# Minibinder variants against a DUF4258 protein

The target is a bacterial DUF4258 domain-containing protein.

Target sequence: MNFIFSNHALQELQRRGLQQNMVESVLNNPQQIIEEKEGRKAYQSQVDFGGGKIYLVRVIVADNIDPAVVITAYRTSKITKYWI

Starting binder: SEEEKELFRRRWEAFRPLIERAGGRLTFIRRRRESESGEEFEYALVVDLGGTKPIYRKEDLDSLEEFMDFVRSALAQ

Here is the predicted structure of the unmutated complex.
Amino acid sequence: MNFIFSNHALQELQRRGLQQNMVESVLNNPQQIIEEKEGRKAYQSQVDFGGGKIYLVRVIVADNIDPAVVITAYRTSKITKYWI
Amino acid sequence: SEEEKELFRRRWEAFRPLIERAGGRLTFIRRRRESESGEEFEYALVVDLGGTKPIYRKEDLDSLEEFMDFVRSALAQ
Repeated sequence: MNFIFSNHALQELQRRGLQQNMVESVLNNPQQIIEEKEGRKAYQSQVDFGGGKIYLVRVIVADNIDPAVVITAYRTSKITKYWI
Repeated sequence: SEEEKELFRRRWEAFRPLIERAGGRLTFIRRRRESESGEEFEYALVVDLGGTKPIYRKEDLDSLEEFMDFVRSALAQ
């Protein structure tokens, strides 16, 4: 599946210091794909950000269109809130 | 039910390290399905062992242990 990043998503990555190639690796090899409301999906993986510091990287995608669009992405330490 | 989801998660998450150590990937998928009574969920596991091996899919909880045994056997080849 091909993905395009919205301008908003690119701005959010910069603001959050989240590397696009990291987000792309999650998109291409997700540990979980969770369908959210309104037809959006969360592609998500637990990622070691160094020193054993594990965060959940969540990539919110509209994939009912081709190419799919990355709406936003973020990392969170609140893994149990989102992990299935 | 939440109990069924947690049992399913525990079973397949225990398998993830074995798959990843072999260079493969395990992906858990939850989809929403609309019904007259509201929302329902469908679950799937996708196991990609890499290389020339096929991608394996399990789309229900029935016979999950048999599926996992099959995948384990494929890893030993």

All structures and binding effects here are model predictions, and experiments might show something different.

## 1. R16S, T27S, F28L

Binder Arg16 touches target Gln31, while binder Thr27 and Phe28 hydrogen-bond to the target backbone at Pro30, Gln31 and Ile33. What happens when all three shrink?

Prediction: Computed binding goes down sharply. No reliable complex emerges, and no single mutation can be blamed.

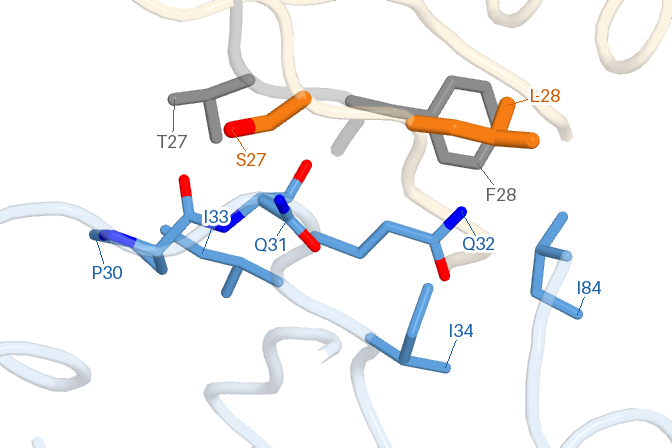
F28L and T27S overlaid on the parent pose near target Pro30 to Ile34, with old side chains gray, new ones orange and target residues blue. Throughout, dashed lines are the polar contacts of just the one model drawn; only those that persist from model to model count as bonds in the text.

## 2. R16F, E20D, L26K, R31Q

Binder Arg16 meets target Gln31; binder Glu20, Leu26 and Arg31 only graze the target. How does replacing them fare?

Prediction: The variant is far inferior by the score, and its placement is uncertain. The few contacts involved do not explain this.

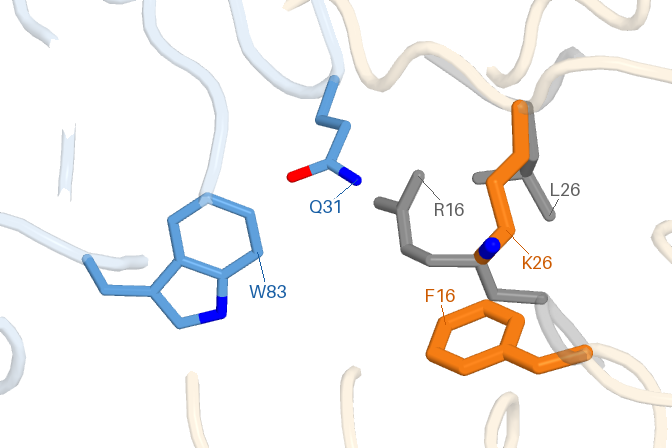
R16F and L26K on the parent pose, with target Gln31 and Trp83.

## 3. W12F, T27S, I29R, R72L

Binder Trp12 rests against target Gln32, binder Thr27 and Ile29 meet target Ile33, and binder Arg72 has no stable contact. What do these mutations do?

Prediction: They are predicted to impair binding severely, leaving no dependable pose. Poorer packing around target Ile33 may contribute.

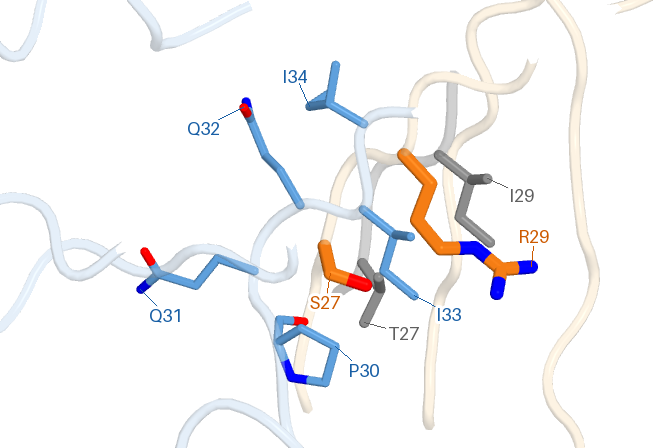
T27S and I29R on the parent pose, along target Pro30 to Ile34.

## 4. E13D

Binder Glu13 lies against target Trp83. Does shortening it by one carbon matter?

Prediction: Predicted binding is reduced. Asp13 keeps the charge but loses the contact, perhaps through shorter reach. Binder Arg9, Trp12 and Arg25 also lose interactions.

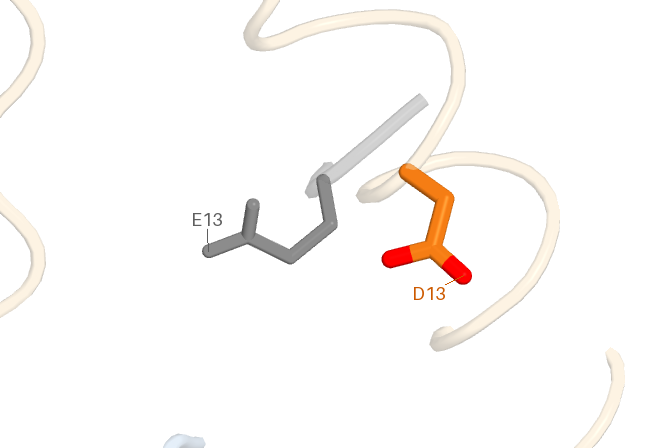
E13D, with the parent overlaid on the new pose and no target residue close enough to draw.

## 5. K5T, R9N, W12F, R16V

In the binder's first helix, Arg9, Trp12 and Arg16 touch target Ile84, Gln32 and Gln31 respectively; binder Lys5 has no steady partner. What if all four become smaller?

Prediction: Computed binding goes down steeply, with no clear pose. The helix may no longer reach the target well.

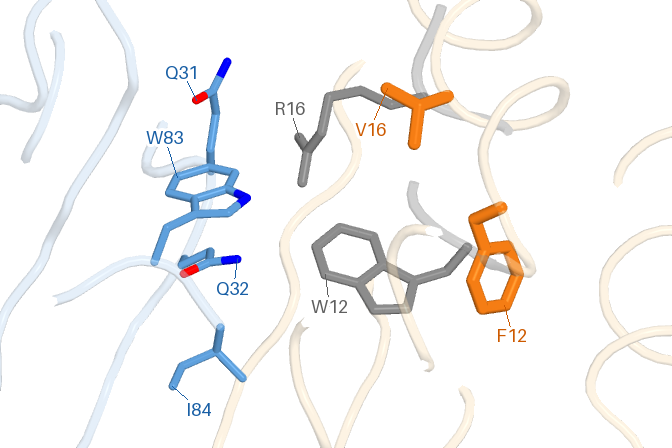
W12F and R16V on the parent pose, with target Gln31, Gln32, Trp83 and Ile84.

## 6. R16T, T27Q, R30K

Binder Arg16 touches target Gln31, binder Thr27 meets target Pro30, and binder Arg30 pairs backbones with target Ile33 and Glu35. What follows from these polar replacements?

Prediction: The set is predicted to be very damaging. Without a trustworthy complex, the cause remains open.

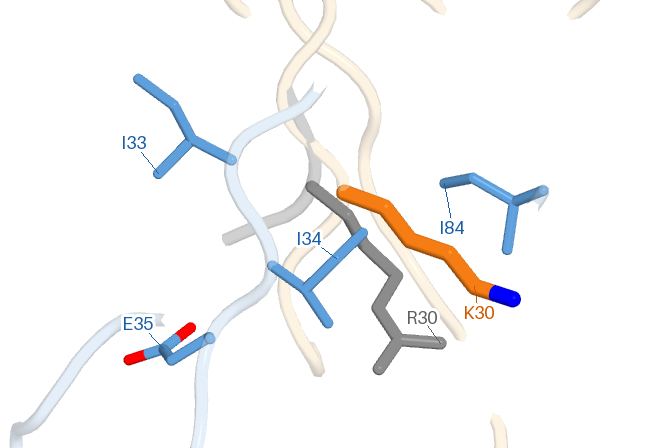
R30K with target Ile33, Ile34, Glu35 and Ile84.

## 7. T27L

Thr27, in the binder's first strand, hydrogen-bonds to the target's Pro30 backbone and nestles against its Pro30 and Ile33. How does leucine compare?

Prediction: Predicted binding is greatly reduced, and no reliable pose remains. Leucine is bulkier and lacks a hydroxyl, suggesting that this site suits a compact hydrogen-bond donor.

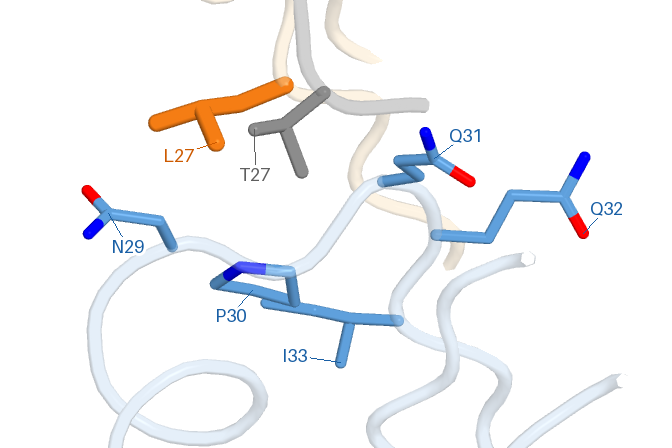
T27L on the parent pose, along target Asn29 to Ile33.

## 8. K5R, E13P, F28R

Binder Lys5 lacks a stable contact, binder Glu13 touches target Trp83, and binder Phe28 lies against target Gln32, Ile34 and Ile84. What is the combined effect?

Prediction: The variant is far inferior by the score and cannot be placed reliably. Proline may disrupt the helix, and charge may sit poorly beside the isoleucines.

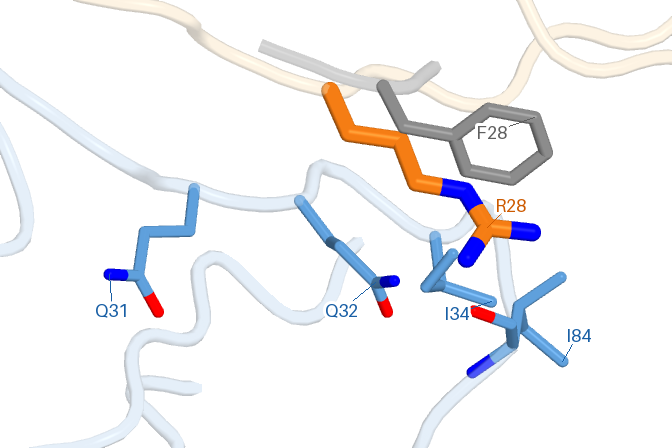
F28R on the parent pose, with target Gln31, Gln32, Ile34 and Ile84.

## 9. R32H

Binder Arg32 hydrogen-bonds with target Glu35 and Glu36 and touches target Lys37. What does histidine do here?

Prediction: Computed binding goes down. His32 contacts only target Glu35; its shorter, mostly neutral side chain may suit this acidic stretch less well.

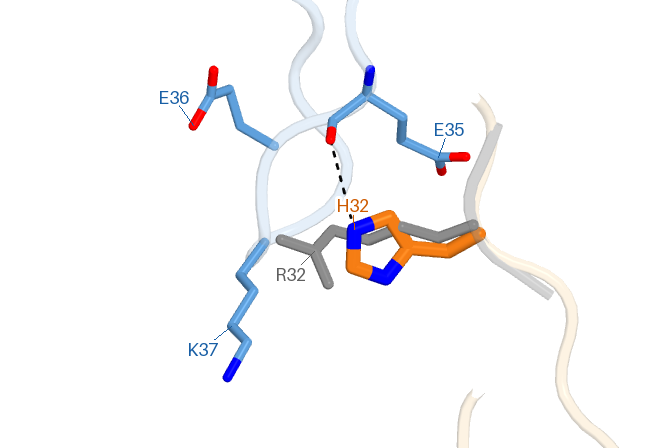
R32H with target Glu35, Glu36 and Lys37.

## 10. R16S, R32N, D48Y

Binder Arg16 touches target Gln31, binder Arg32 spans target Glu35 to Lys37, and Asp48, in the binder's second strand, has no steady contact. How does this combination fare?

Prediction: Predicted binding is improved, and this becomes the parent sequence. Binder Asn32 hydrogen-bonds with target Glu35 and Glu36, while binder Ser16 and Tyr48 make no lasting contact. Binder Trp12 shifts to target Gln31, and binder Arg30 to target Ile84. This repacking may help, but no mutation earns individual credit.

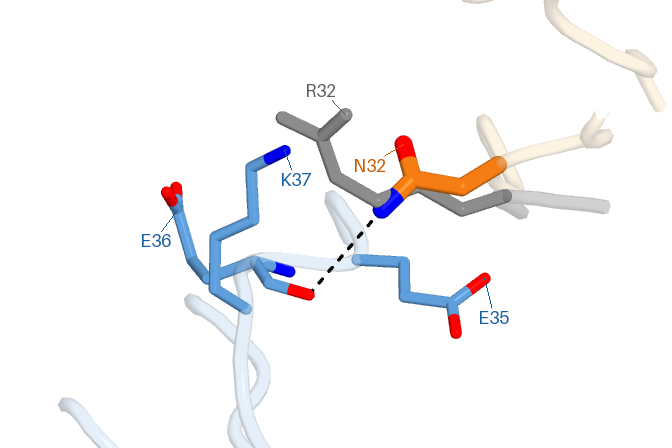
R32N with target Glu35, Glu36 and Lys37.

## 11. R9E, N32R, F41E, R72L

Binder Arg9 brushes target Ile84, binder Asn32 engages target Glu35 and Glu36, and binder Phe41 and Arg72 lack steady contacts. What does altering their charges do?

Prediction: It is predicted to impair binding greatly, with no settled pose. The added glutamates might repel the target's own or disturb the binder's fold.

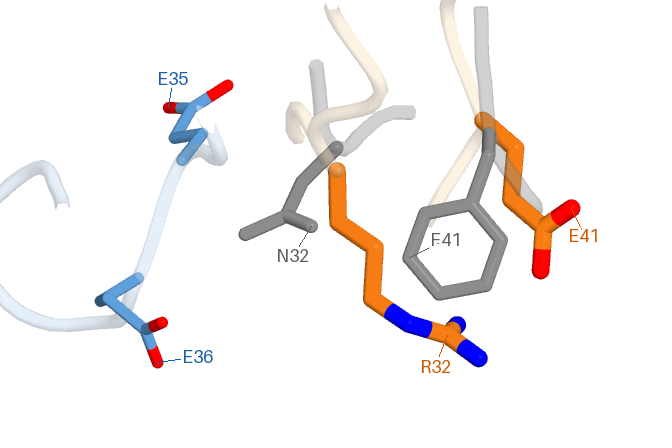
N32R and F41E on the parent pose, with target Glu35 and Glu36.

## 12. K5R

Binder Lys5 has no regular target partner. Does arginine behave differently?

Prediction: Predicted binding is essentially unchanged, so the parent sequence stays. Arg5 keeps the charge and just reaches target Ile84, while binder Arg25 loses its hydrogen bond to target Asn28.

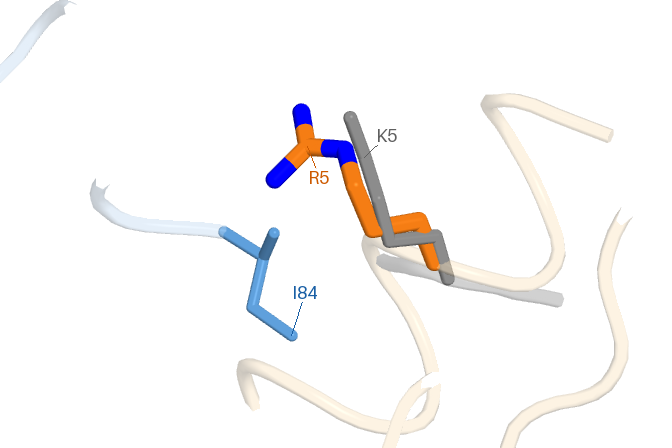
K5R with target Ile84.

## 13. W12R, R25S, R30M

Binder Trp12 touches target Gln31 and Trp83, binder Arg25 hydrogen-bonds to target Asn28 and Asn29, and binder Arg30 meets target Ile84. What if all three change?

Prediction: Computed binding goes down markedly, and the complex is uncertain. Lost aromatic packing or hydrogen bonds could contribute.

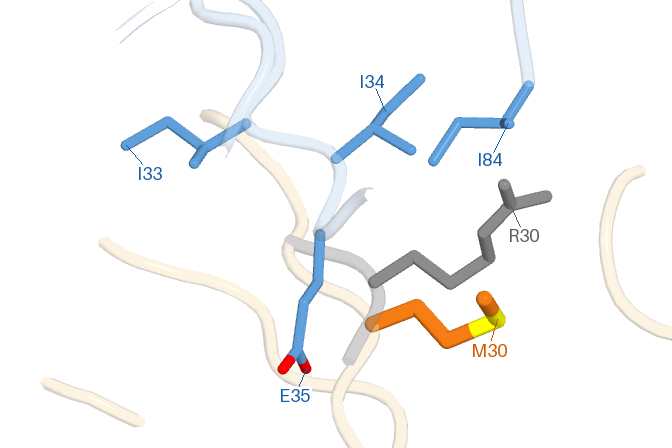
R30M on the parent pose, with target Ile33 to Glu35 and Ile84.

## 14. R25T, L26I, F28Y

Binder Arg25 engages target Asn28 and Asn29, binder Leu26 skims target Pro30 and Gln31, and binder Phe28 touches target Ile84. How do these strand mutations fare?

Prediction: They are predicted to be highly damaging, with no credible pose. Threonine's short reach or tyrosine's added hydroxyl might be responsible.

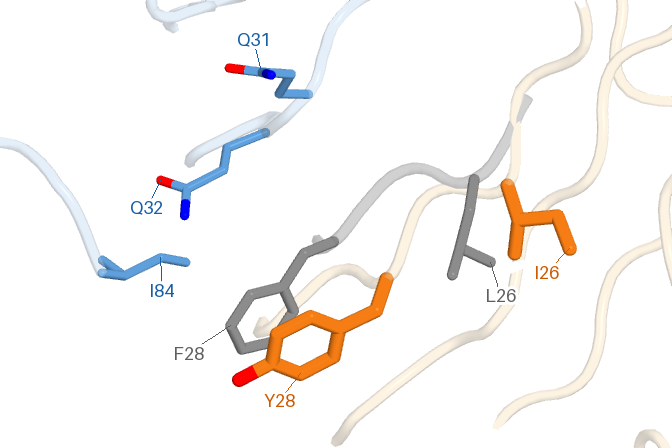
F28Y and L26I on the parent pose, with target Gln31, Gln32 and Ile84.

## 15. R9S, F28L, R31P, N32M

Binder Arg9 and Phe28 sit by target Ile84, and binder Arg31 and Asn32 by target Glu35. What does replacing both pairs do?

Prediction: Predicted binding is strongly reduced, and placement is unreliable. Proline, which lacks a backbone NH, may distort the pairing strand.

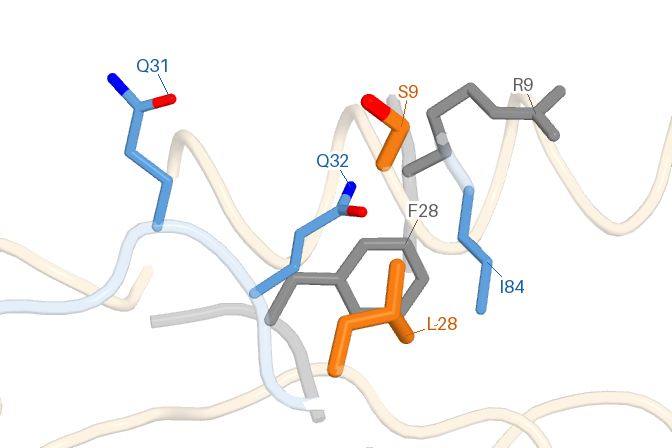
F28L and R9S with target Gln31, Gln32 and Ile84.

## 16. W12F, F28L, I29E, N32P

Binder Trp12, Phe28 and Asn32 contact target Trp83, Ile84 and Glu35 respectively, and binder Ile29 grazes target Ile33. How does this variant compare?

Prediction: It is far inferior by the score, with no convincing complex. One possible cause is proline disrupting the backbone hydrogen bond to target Glu35.

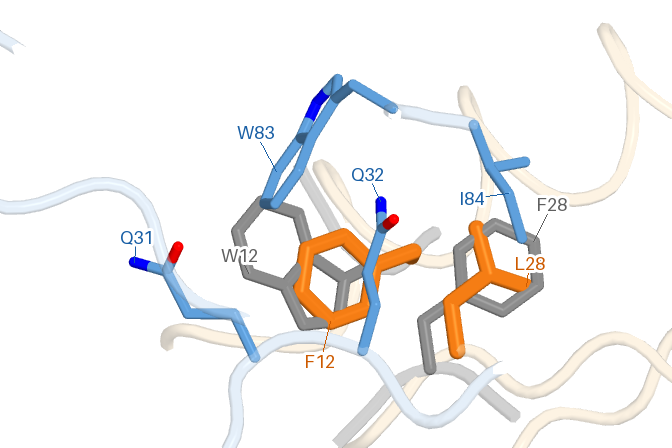
F28L and W12F with target Gln31, Gln32, Trp83 and Ile84.

## 17. K5R, F28L, Y48A, M68A

Binder Phe28 pairs with target Gln31 and Ile33 and touches target Ile84; binder Lys5, Tyr48 and second-helix Met68 lack stable contacts. What is the outcome?

Prediction: Computed binding goes up, giving a new parent sequence. Leu28 preserves those contacts, and binder Arg5 and Arg9 settle against target Ile84, although binder Arg25 loses its hydrogen bond to target Asn29. Fuller packing may help, but K5R alone was neutral, and the other mutations are not isolated.

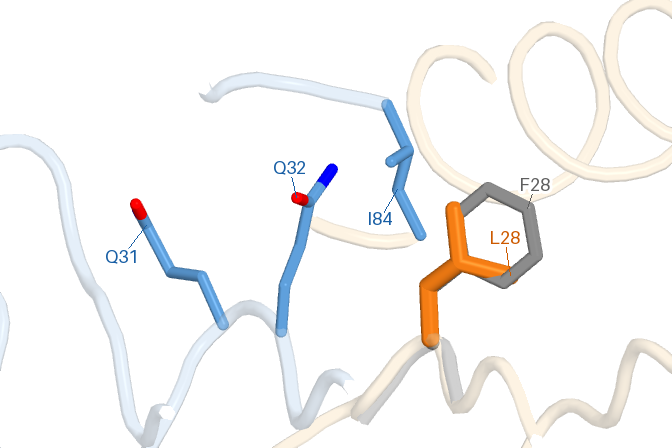
F28L with target Gln31, Gln32 and Ile84.

## 18. L26A

Binder Leu26 only brushes target Pro30 and Gln31. What does trimming it to alanine do?

Prediction: The mutation is predicted to be advantageous and joins the parent sequence. Ala26 makes the same faint contacts, so they do not explain the gain.

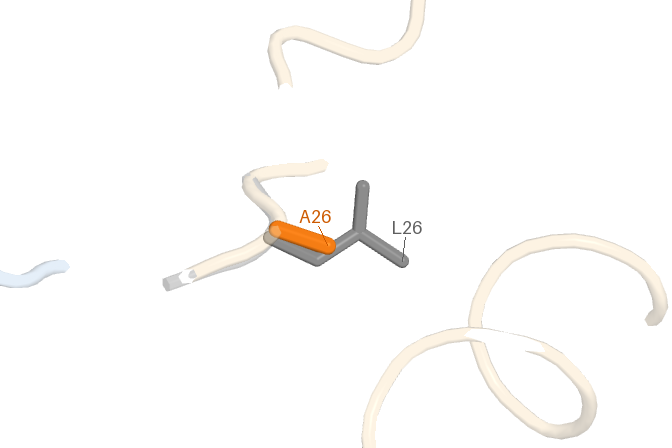
L26A, with no target residue close enough to draw.

## 19. R30Y

Binder Arg30 pairs backbones with target Ile33 and Glu35 and leans on target Ile84. How does an aromatic side chain fare?

Prediction: Computed binding goes down sharply, and the mutation is dropped. No reliable pose remains, suggesting that arginine's flexibility or charge matters beside target Glu35.

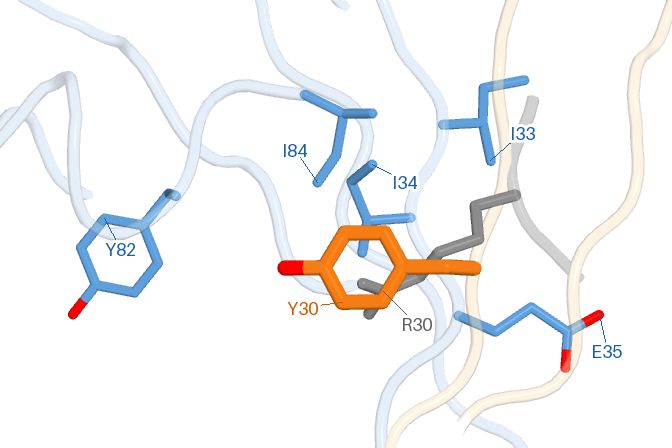
R30Y with target Ile33 to Glu35, Tyr82 and Ile84.

## What the predictions favor

Variant 18 is the best overall, far superior to the start by the score, with a confidently modelled interface. It carries K5R, R16S, L26A, F28L, R32N, D48A and M68A.

Final binder: SEEERELFRRRWEAFSPLIERAGGRATLIRRNRESESGEEFEYALVVALGGTKPIYRKEDLDSLEEFADFVRSALAQ

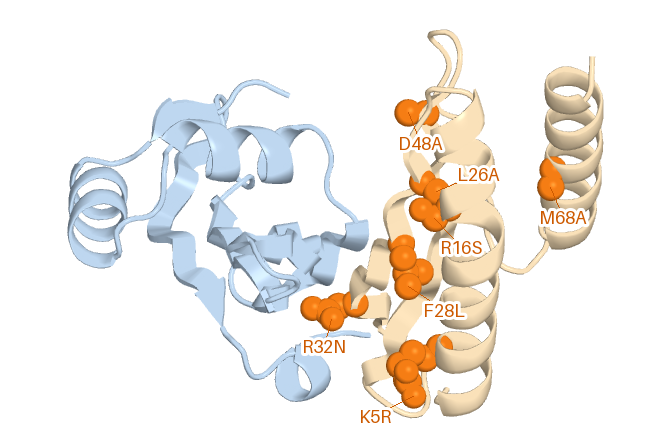
The final complex, with the target pale blue, the binder pale orange and side chains that differ from the start as orange spheres.

The predictions favor a binder strand that pairs with target Gln31, Ile33 and Glu35 through the backbone of binder positions 28 and 30. Along that strand, they favor compact, hydrogen-bonding Thr27, nonpolar leucine or phenylalanine at 28, Arg30, and asparagine or arginine at 32. Alanine is preferred to leucine at 26. Around the strand, binder Arg9 covers target Ile84, binder Trp12 meets target Gln31 and Trp83, and binder Arg25 touches target Asn29, though none of these three is varied alone.

Single mutations argue against leucine at binder position 27, tyrosine at 30, histidine at 32 and shortening Glu13 to aspartate. Combined mutations suggest, less firmly, avoiding proline in the contacting helix or strand and charged side chains at 28 and 29.